The target is the exocyst complex component Sec10-like alpha-helical bundle domain-containing protein from Pentapetalae.

Target sequence: MFILSLTRVVASLSRVLEAAFNALEGLNKQAFLTELGTRLHKGLINHWQKFTFNASGGLRLKRDITEYGEFVHSFNAPSVDEKFEQLGIMANVFIVAPESLSTLFEGTPSIRGDAQRFIQLRDDYRSAKLASRLSSLWSS

Starting minibinder, the first template: MSPEDRAERAALRAEFDRVRDALIDVIMALRFPEDDITEADIRRLLREAPRLLRELLAPNDKWRKFD

Co-folded model of the target and the binder:
């Protein structure tokens, strides 16, 4: 039984966000949009902790991140844009082969801080012994 | 800017920030609901979002005199 459908929740949120976007101005609008974008970024990361990923899942995730990035780009908040750019780079941890992960982190050191949270979501995390293979990244 | 104007501006900033955070909390709870969210929780959040928006606009409107 659907007591409240996803459609009604989305419609209500869209009305509130549209009203805020149209009524807020200047620094207050920028503060709202920056915080919203920051919280969306954090919320997406926390939401993904419920799932396991393979390469095709990583590619779908990367497309979703691109769509969210386009949406938040309209906020004109450079700090939010940077967060979503880095999130797109992080999604590569689901796509690259196990032997390529150390090269990925060498080329993108900015994502190392959250790397273990994401690598452990790979469906091959145990079978490819990724904790052992990459132990130098988080034992430092 | 006078000391009174700086104090009023600071109070408006704090009020705006508090209500902004509360509104975004509601938006995020609706967008990424907890697994055990109830229909009553969803109805409460759907009522809270427009109420918090109205509360947010009050300090926003008062802020305009400092723009």
């Amino acid at each position: 039984m659907f007591i409240l459908s996803l459609t009604r929740v989305v419609a209500s949120l869209s009305r509130v966000l549209e009203a805020a976007f149209n009524a807020l101005e200047g620094l207050n609008k920028q503060a709202f949009l920056t915080e919203l974008g920051t919280r969306l970024h954090k919320g997406l990361i926390n939401h993904w902790q419920k799932f396991t990923f393979n390469a095709s899942g990583g590619l779908r995730l990367k497309r979703d991140i691109t769509e969210y990035g386009e949406f938040v780009h309209s906020f004109n908040a450079p700090s939010v844009d940077e967060k979503f750019e880095q999130l797109g780079i992080m999604a590569n941890v689901f796509i690259v082969a196990p032997e390529s992960l150390s090269t990925l982190f060498e080329g993108t050191p900015s994502i190392r801080g959250d790397a273990q949270r994401f690598i452990q979501l790979r469906d091959d995390y145990r079978s490819a012994k990724l904790a052992s293979r990459l132990s130098s990244l988080w034992s430092s | 800017m006078s000391p009174e104007d700086r104090a009023e501006r600071a109070a408006l900033r704090a009020e705006f920030d508090r209500v902004r955070d509360a509104l975004i909390d509601v938006i995020m709870a609706l967008r990424f609901p907890e697994d055990d969210i109830t229909e009553a929780d969803i109805r409460r959040l759907l009522r809270e979002a427009p109420r918090l928006l109205r509360e947010l606009l009050a300090p926003n409107d008062k802020w305009r005199k400092f723009d």

All structures and changes in binding described here are computational predictions, unconfirmed by measurement.

## Variant 1

The binder's first helix rests Phe16 against target Leu24 and Asn28, and Met28 against target Arg39 and Leu40. What do Phe16Asn and Met28Trp do together?

They are predicted to impair binding severely, so the template stays. No reliable bound structure emerges, which leaves the new contacts unknown. Asparagine probably gives up nonpolar packing, while tryptophan may not fit where flexible methionine does.

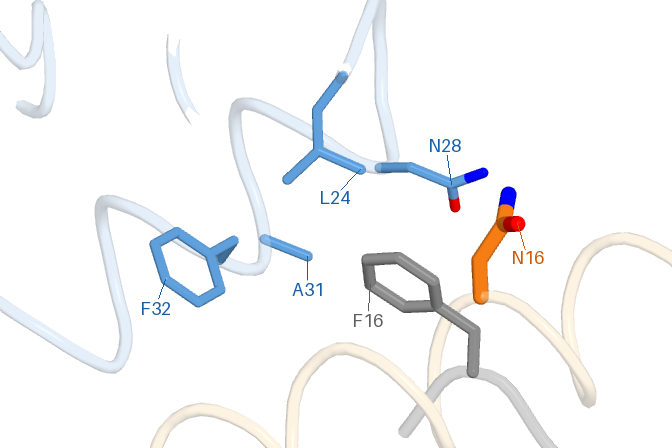
Phe16Asn is overlaid on the template's pose, with the old side chain gray, the new one orange, and target Leu24, Asn28, Ala31 and Phe32 blue. Here and below, any dashes link polar atoms that lie close in one sampled model; a bond that most other predictions lack is treated as absent in the text.

## Variant 2

Binder Asp21, in the first helix, lies near the like charge of target Glu35, and binder Leu46, in the second, touches target Val9. How do Asp21Tyr and Leu46Phe fare?

The pair is computed to be strongly unfavorable and is dropped. The binder's placement becomes uncertain. Removing a charge repulsion ought to help, so one or both aromatic rings may simply be too bulky.

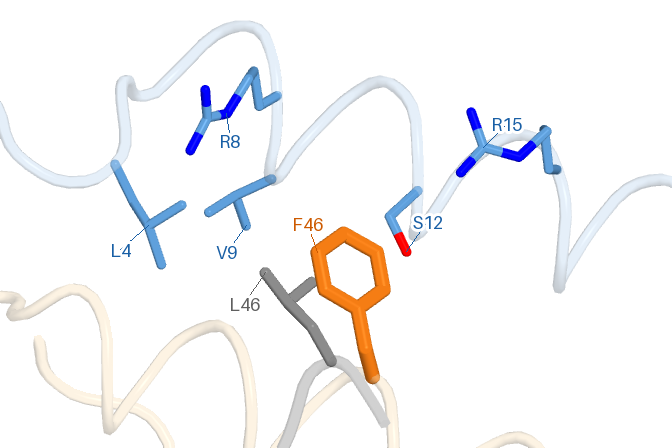
Leu46Phe is overlaid on the template's pose near target Val9 and Ser12.

## Variant 3

In the binder's loop, Phe32 lies against target Gly43, Leu44 and His47, and Pro33 grazes target Lys50. Binder Trp63, in the second helix, contacts target Asn28. What follows from Phe32Asn, Pro33Trp and Trp63Asn?

Predicted binding is greatly impaired, and the template is kept. Without a dependable model of the complex, one can only infer that losing the phenyl ring uncovers a nonpolar patch, or that replacing proline loosens the loop.

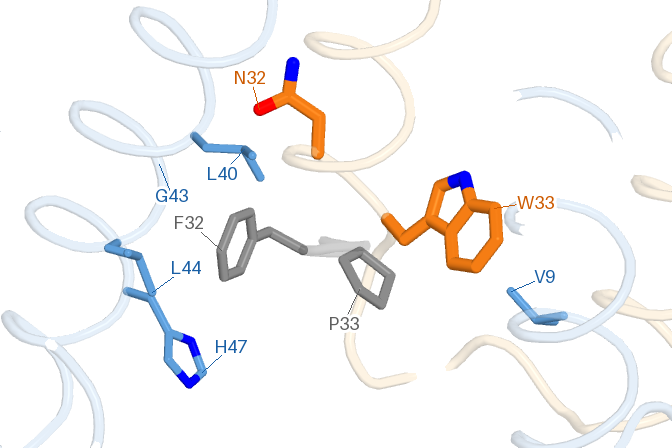
Phe32Asn and Pro33Trp appear on the template's pose beside target Leu40, Gly43, Leu44 and His47.

## Variant 4

Binder Arg13, in the first helix, hydrogen-bonds to target Asn28, and binder Glu39, in the second, brushes target Leu4. The binder's Phe32 covers target Gly43, Leu44 and His47. What is expected of Arg13Met, Phe32Ser and Glu39Trp?

They are computed to be highly unfavorable and are discarded. No clear binding arrangement is found. Methionine cannot reproduce arginine's hydrogen bond and serine cannot fill a ring's space, so either loss could contribute.

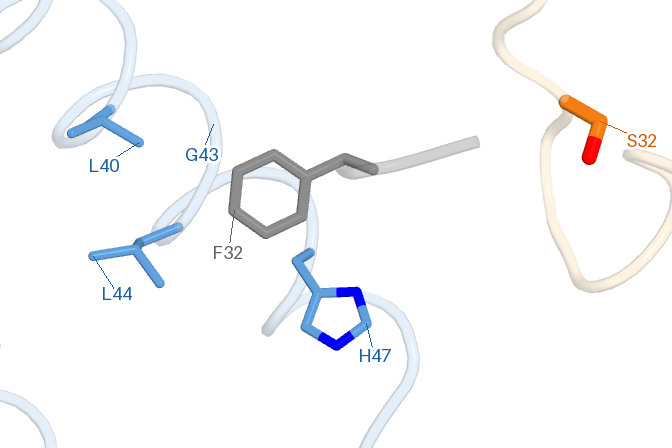
Phe32Ser is placed on the template's pose by target Leu40, Gly43, Leu44 and His47.

## Variant 5

Binder Ala49, in the second helix, just reaches target Val16, while binder Phe32 meets target Gly43, Leu44 and His47. Do Phe32Asn and Ala49Phe help or hurt?

This variant is predicted to impair binding sharply, leaving the template unchanged. Its contacts cannot be assigned, but it plausibly opens a gap at the loop while crowding the helix.

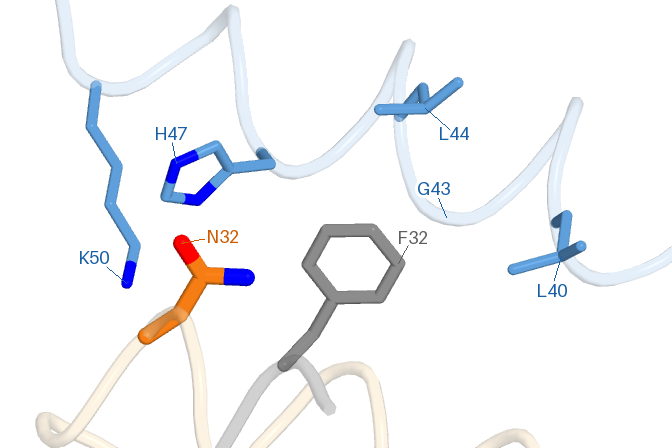
Phe32Asn is superimposed on the template's pose near target Gly43, Leu44, His47 and Lys50.

## Variant 6

Ile24, in the binder's first helix, nestles among target Phe32, Glu35, Leu36 and Arg39. One turn along, binder Met28 touches target Arg39 and Leu40. What happens with Ile24Tyr and Met28Trp?

The computed effect is very unfavorable, and neither mutation is kept. The binder finds no well-defined position. Two large rings on neighboring turns may hold the helix away from the target.

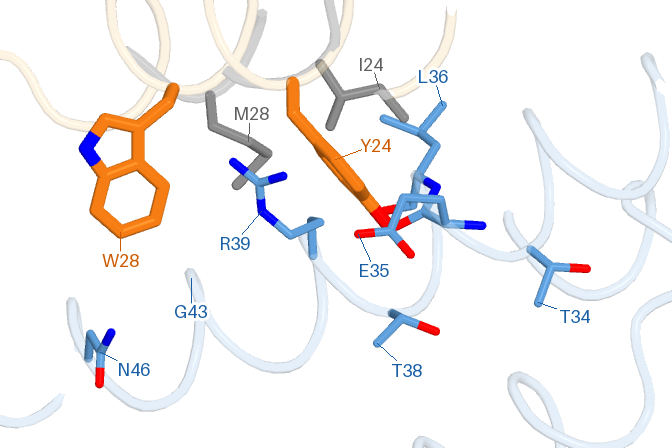
Ile24Tyr and Met28Trp are overlaid on the template's pose by target Glu35, Leu36, Arg39 and Gly43.

## Variant 7

Along the binder's second helix, Glu39 skims target Leu4, Leu53 sits on target Val16 and Ala20, and Trp63 meets target Asn28. How do Glu39Val, Leu53Ile and Trp63Asn perform?

Together they are predicted to impair binding greatly, so the template stands. There is no trustworthy structure to explain why. Isoleucine branches closer to the backbone than leucine and might pack poorly here, but its effect is not isolated.

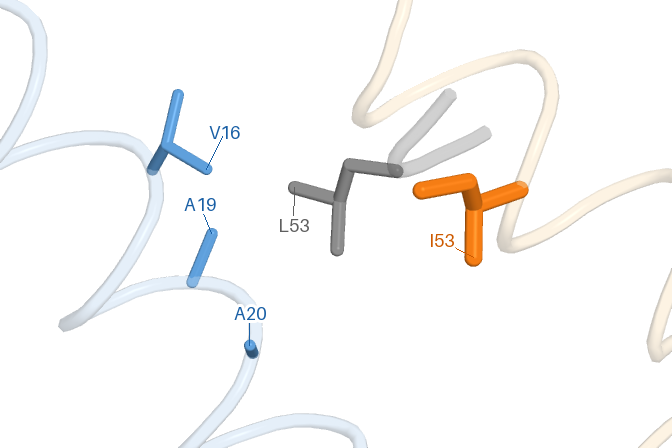
Leu53Ile appears on the template's pose with target Val16, Ala19 and Ala20.

## Variant 8

Binder Phe32 leans on target Gly43, Leu44 and His47, and binder Glu39 lightly touches target Leu4. What comes of Phe32Ile with Glu39Gly?

The combination is computed to be strongly unfavorable and is set aside. Its bound geometry is unresolved. Nonpolar character alone may not substitute for a flat ring, although glycine could also destabilize the second helix.

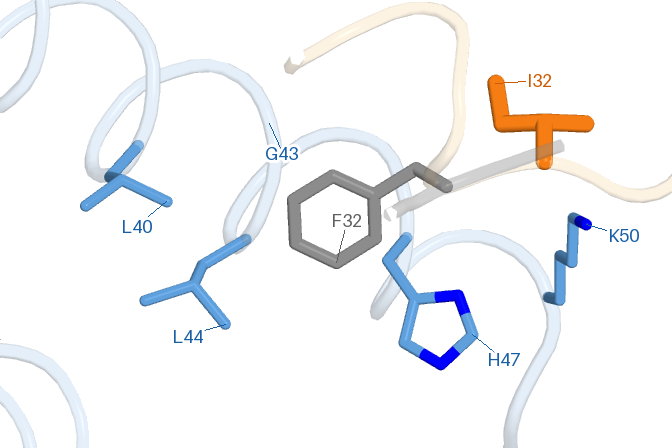
Phe32Ile is laid over the template's pose beside target Leu40, Gly43, Leu44 and His47.

## Variant 9

In the binder's first helix, Phe16 contacts target Leu24 and Asn28, and Arg20 lies on target Phe32. Binder Glu39 grazes target Leu4. What do Phe16Asp, Arg20Tyr and Glu39Tyr bring?

A large impairment of binding is predicted, and the template remains. The complex cannot be modelled reliably. One likely cost is placing aspartate's charge against a leucine, where it would lose water without gaining a partner.

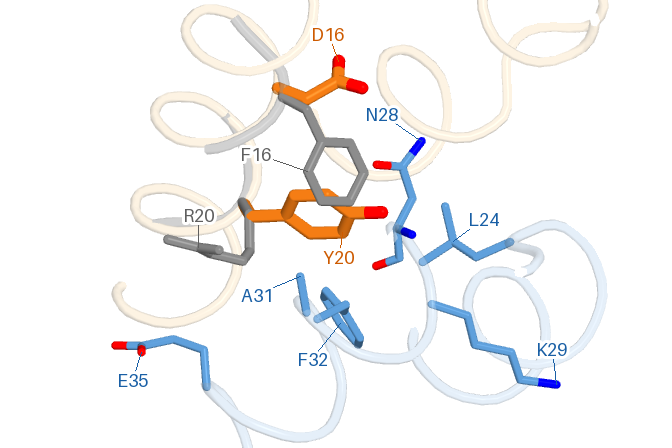
Arg20Tyr and Phe16Asp are shown on the template's pose near target Leu24, Asn28, Phe32 and Glu35.

## Variant 10

Binder Glu39 and Ala49 make only glancing contact with target Leu4 and Val16, respectively. What is the effect of Glu39Asp and Ala49Phe?

It is computed to be highly unfavorable, and the pair is dropped. No convincing complex results. Because aspartate preserves the charge, suspicion falls on phenylalanine, which may need far more room than alanine leaves.

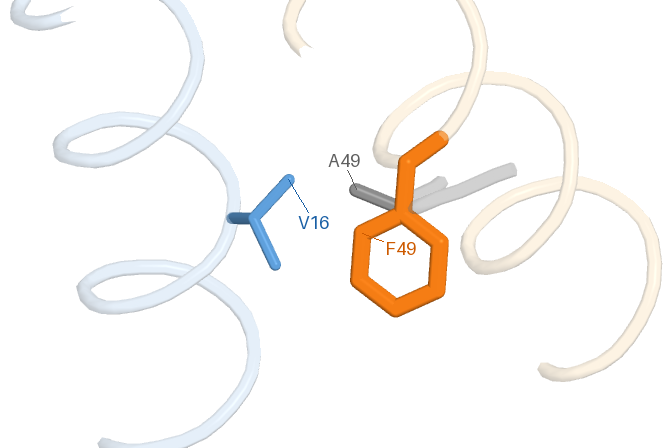
Ala49Phe is overlaid on the template's pose next to target Val16.

## Variant 11

The binder's second helix sets Leu46 against target Val9, and Leu57 against target Ala23 and Leu24. How does it respond to Leu46Ile and Leu57Glu?

These mutations are predicted to impair binding severely and are not retained. The new contacts are uncertain. Charged glutamate probably suits the nonpolar patch badly, though isoleucine's different shape may contribute.

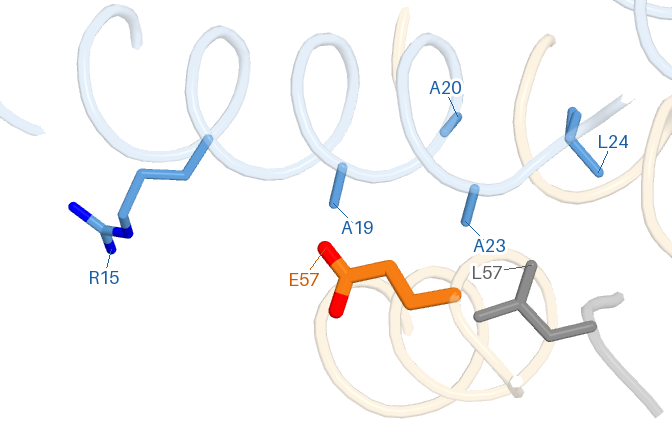
Leu57Glu is placed on the template's pose near target Ala20, Ala23 and Leu24.

## Variant 12

Binder Arg13 hydrogen-bonds to target Asn28, binder Phe16 touches target Leu24 and Asn28, and binder Arg20 rests on target Phe32. What results from Arg13Tyr, Phe16Val and Arg20Lys?

The trio is computed to be very unfavorable, so the template holds. No bound position is well supported. Valine may be too short to replace the ring, and the two arginines' contacts may suffer as well.

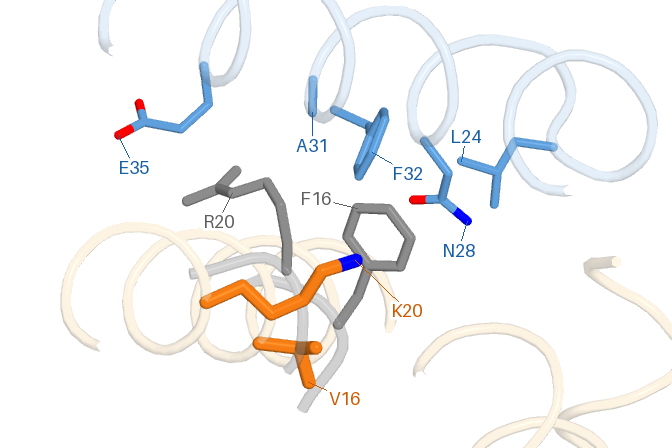
Phe16Val and Arg20Lys are superimposed on the template's pose by target Leu24, Asn28 and Phe32.

## Variant 13

In the binder's second helix, Glu39 brushes target Leu4, while Asn60 touches target Leu24 and hydrogen-bonds to target Asn28. How do Glu39Asp and Asn60Gln fare?

They are predicted to improve binding, and this variant becomes the template. Binder Asp39 contacts target Phe2. Binder Gln60 lies against target Leu24 and Glu25 and hydrogen-bonds to the backbone of target Ala23 and Glu25. Glutamine's extra carbon plausibly brings its amide within reach of that backbone, though either mutation could supply the gain. Glu39Asp also appears in variant 10, which strengthens the case against Ala49Phe there.

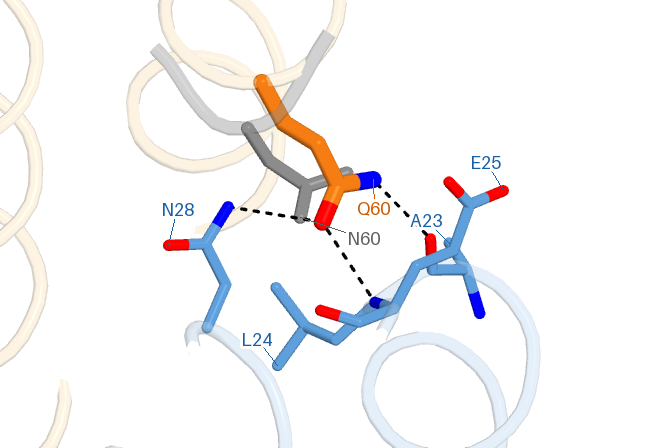
Asn60Gln is shown with target Ala23, Leu24, Glu25 and Asn28.

## Variant 14

In the new template, binder Ile24 sits among target Phe32, Glu35, Leu36 and Arg39, while Pro59 and Trp63 in the binder's second helix have no lasting target contact. What do Ile24Val, Pro59Val and Trp63Leu do?

The set is computed to be favorable, and all three enter the template. Binder Val24 keeps the same neighbors, Val59 has no consistent partner, and Leu63 grazes target Asn28. Binder Arg20, Ile27 and Phe32 gain contacts with target Glu35, Leu36 and Leu40, respectively, while binder Leu56 loses touch with target Phe32. The smaller valine may let the first helix settle closer, and removing proline may steady the second.

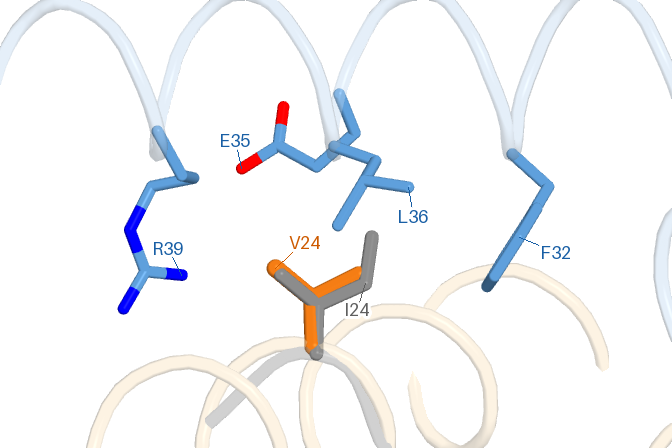
Ile24Val is shown among target Phe32, Glu35, Leu36 and Arg39.

## Variant 15

Binder Asp39 now rests on target Ile3 and hydrogen-bonds to its backbone. Ala29 in the binder's first helix and Asp67 at its tail make no persistent target contact. What follows from Ala29Lys, Asp39Glu and Asp67Ala?

Predicted binding is essentially unchanged, and the template stays. None of the new residues engages the target steadily. The hold on target Ile3 therefore seems dispensable, unless the other mutations offset its loss.

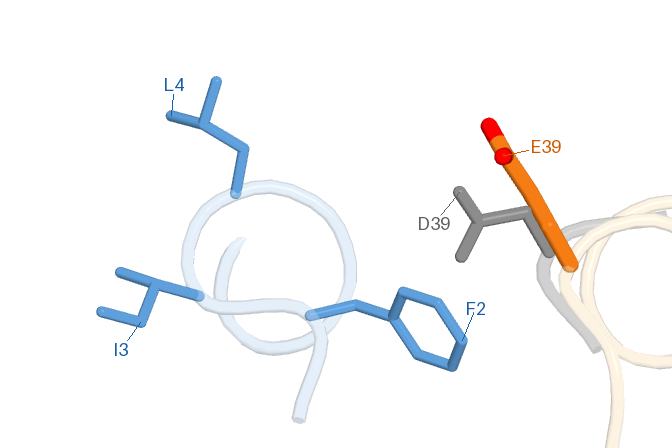
Asp39Glu is shown beside target Phe2, Ile3 and Leu4.

## Variant 16

Binder Asp39 contacts target Ile3 and its backbone, and Pro50, in the binder's second helix, skims target Val16. Do Asp39Glu and Pro50Glu help or hurt?

They are computed to be roughly neutral and are not adopted. Binder Glu39 lacks a steady partner, and binder Glu50 only brushes target Arg15 and Val16. Binder Arg20, Ile27 and Leu46 pick up target Ala31, Phe32 and Ser12, respectively, while binder Leu30 loses target Val9. These shifts apparently cancel or matter little.

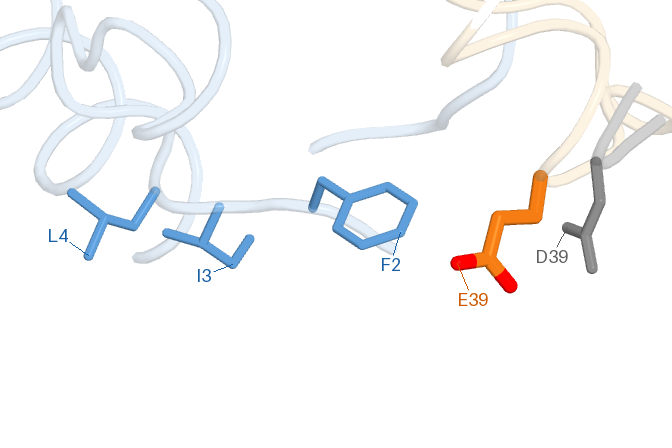
Asp39Glu appears with target Phe2, Ile3 and Leu4.

## Variant 17

Binder Val24 touches target Phe32, Glu35, Leu36 and Arg39, and binder Asp39 holds target Ile3. Arg64, in the binder's second helix, forms a salt bridge with target Glu25. What happens with Val24Ala, Asp39Gln and Arg64Asn?

They are predicted to impair binding, so the template is retained. Binder Ala24 reaches only target Arg39, and binder Asn64 scarcely meets target Glu25. Binder Gln39 touches target Ile3 and hydrogen-bonds to the backbone of target Leu4, while binder Asp21 gains a salt bridge to target Arg39. The lost packing and charge pairing probably outweigh these additions.

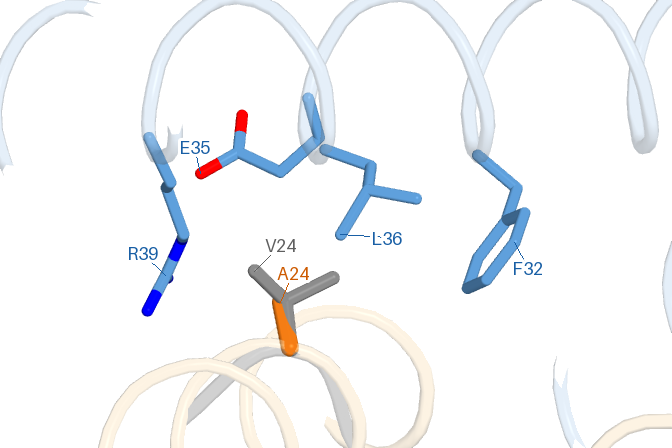
Val24Ala is shown among target Phe32, Glu35, Leu36 and Arg39.

## The resulting design

Variant 14 is the best overall, carrying Ile24Val, Glu39Asp, Pro59Val, Asn60Gln and Trp63Leu. Together these are predicted to improve binding greatly over the start, with a confidently modelled interface.

Final sequence: MSPEDRAERAALRAEFDRVRDALVDVIMALRFPEDDITDADIRRLLREAPRLLRELLAVQDKLRKFD

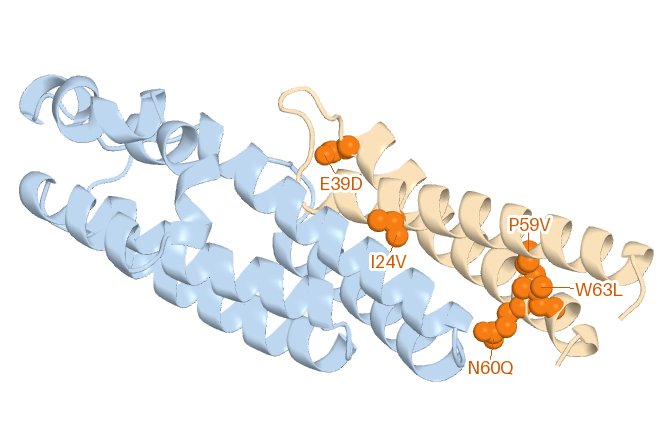
The whole final complex shows the target in pale blue and the binder in pale orange, with side chains that differ from the start as orange spheres.

## What this target wants

The predictions favor a closely fitted nonpolar face. On the binder, Phe16 and Leu57 cover target Leu24, Val24 and Met28 pack around target Leu36 and Leu40, and Leu53 meets target Ala19 and Ala20. Binder position 24 seems to suit a modest branched side chain, with alanine probably too small and tyrosine too large. Every variant replacing binder Phe16 or the loop's Phe32 fares far worse, which argues for keeping both rings, though no mutation is tested alone.

Among polar residues, the predictions favor binder Gln60 against the backbone of target Ala23 and Glu25, and binder Arg13 beside target Asn28. The best design also keeps salt bridges from binder Asp25, Asp35 and Arg64 to target Arg39, Lys50 and Glu25, respectively. Binder position 39 appears to accept either acidic residue. The changes to avoid, by these predictions, are bulky rings at binder positions 24, 28 and 49, and polar or charged replacements for the binder's Phe16, Phe32 and Leu57.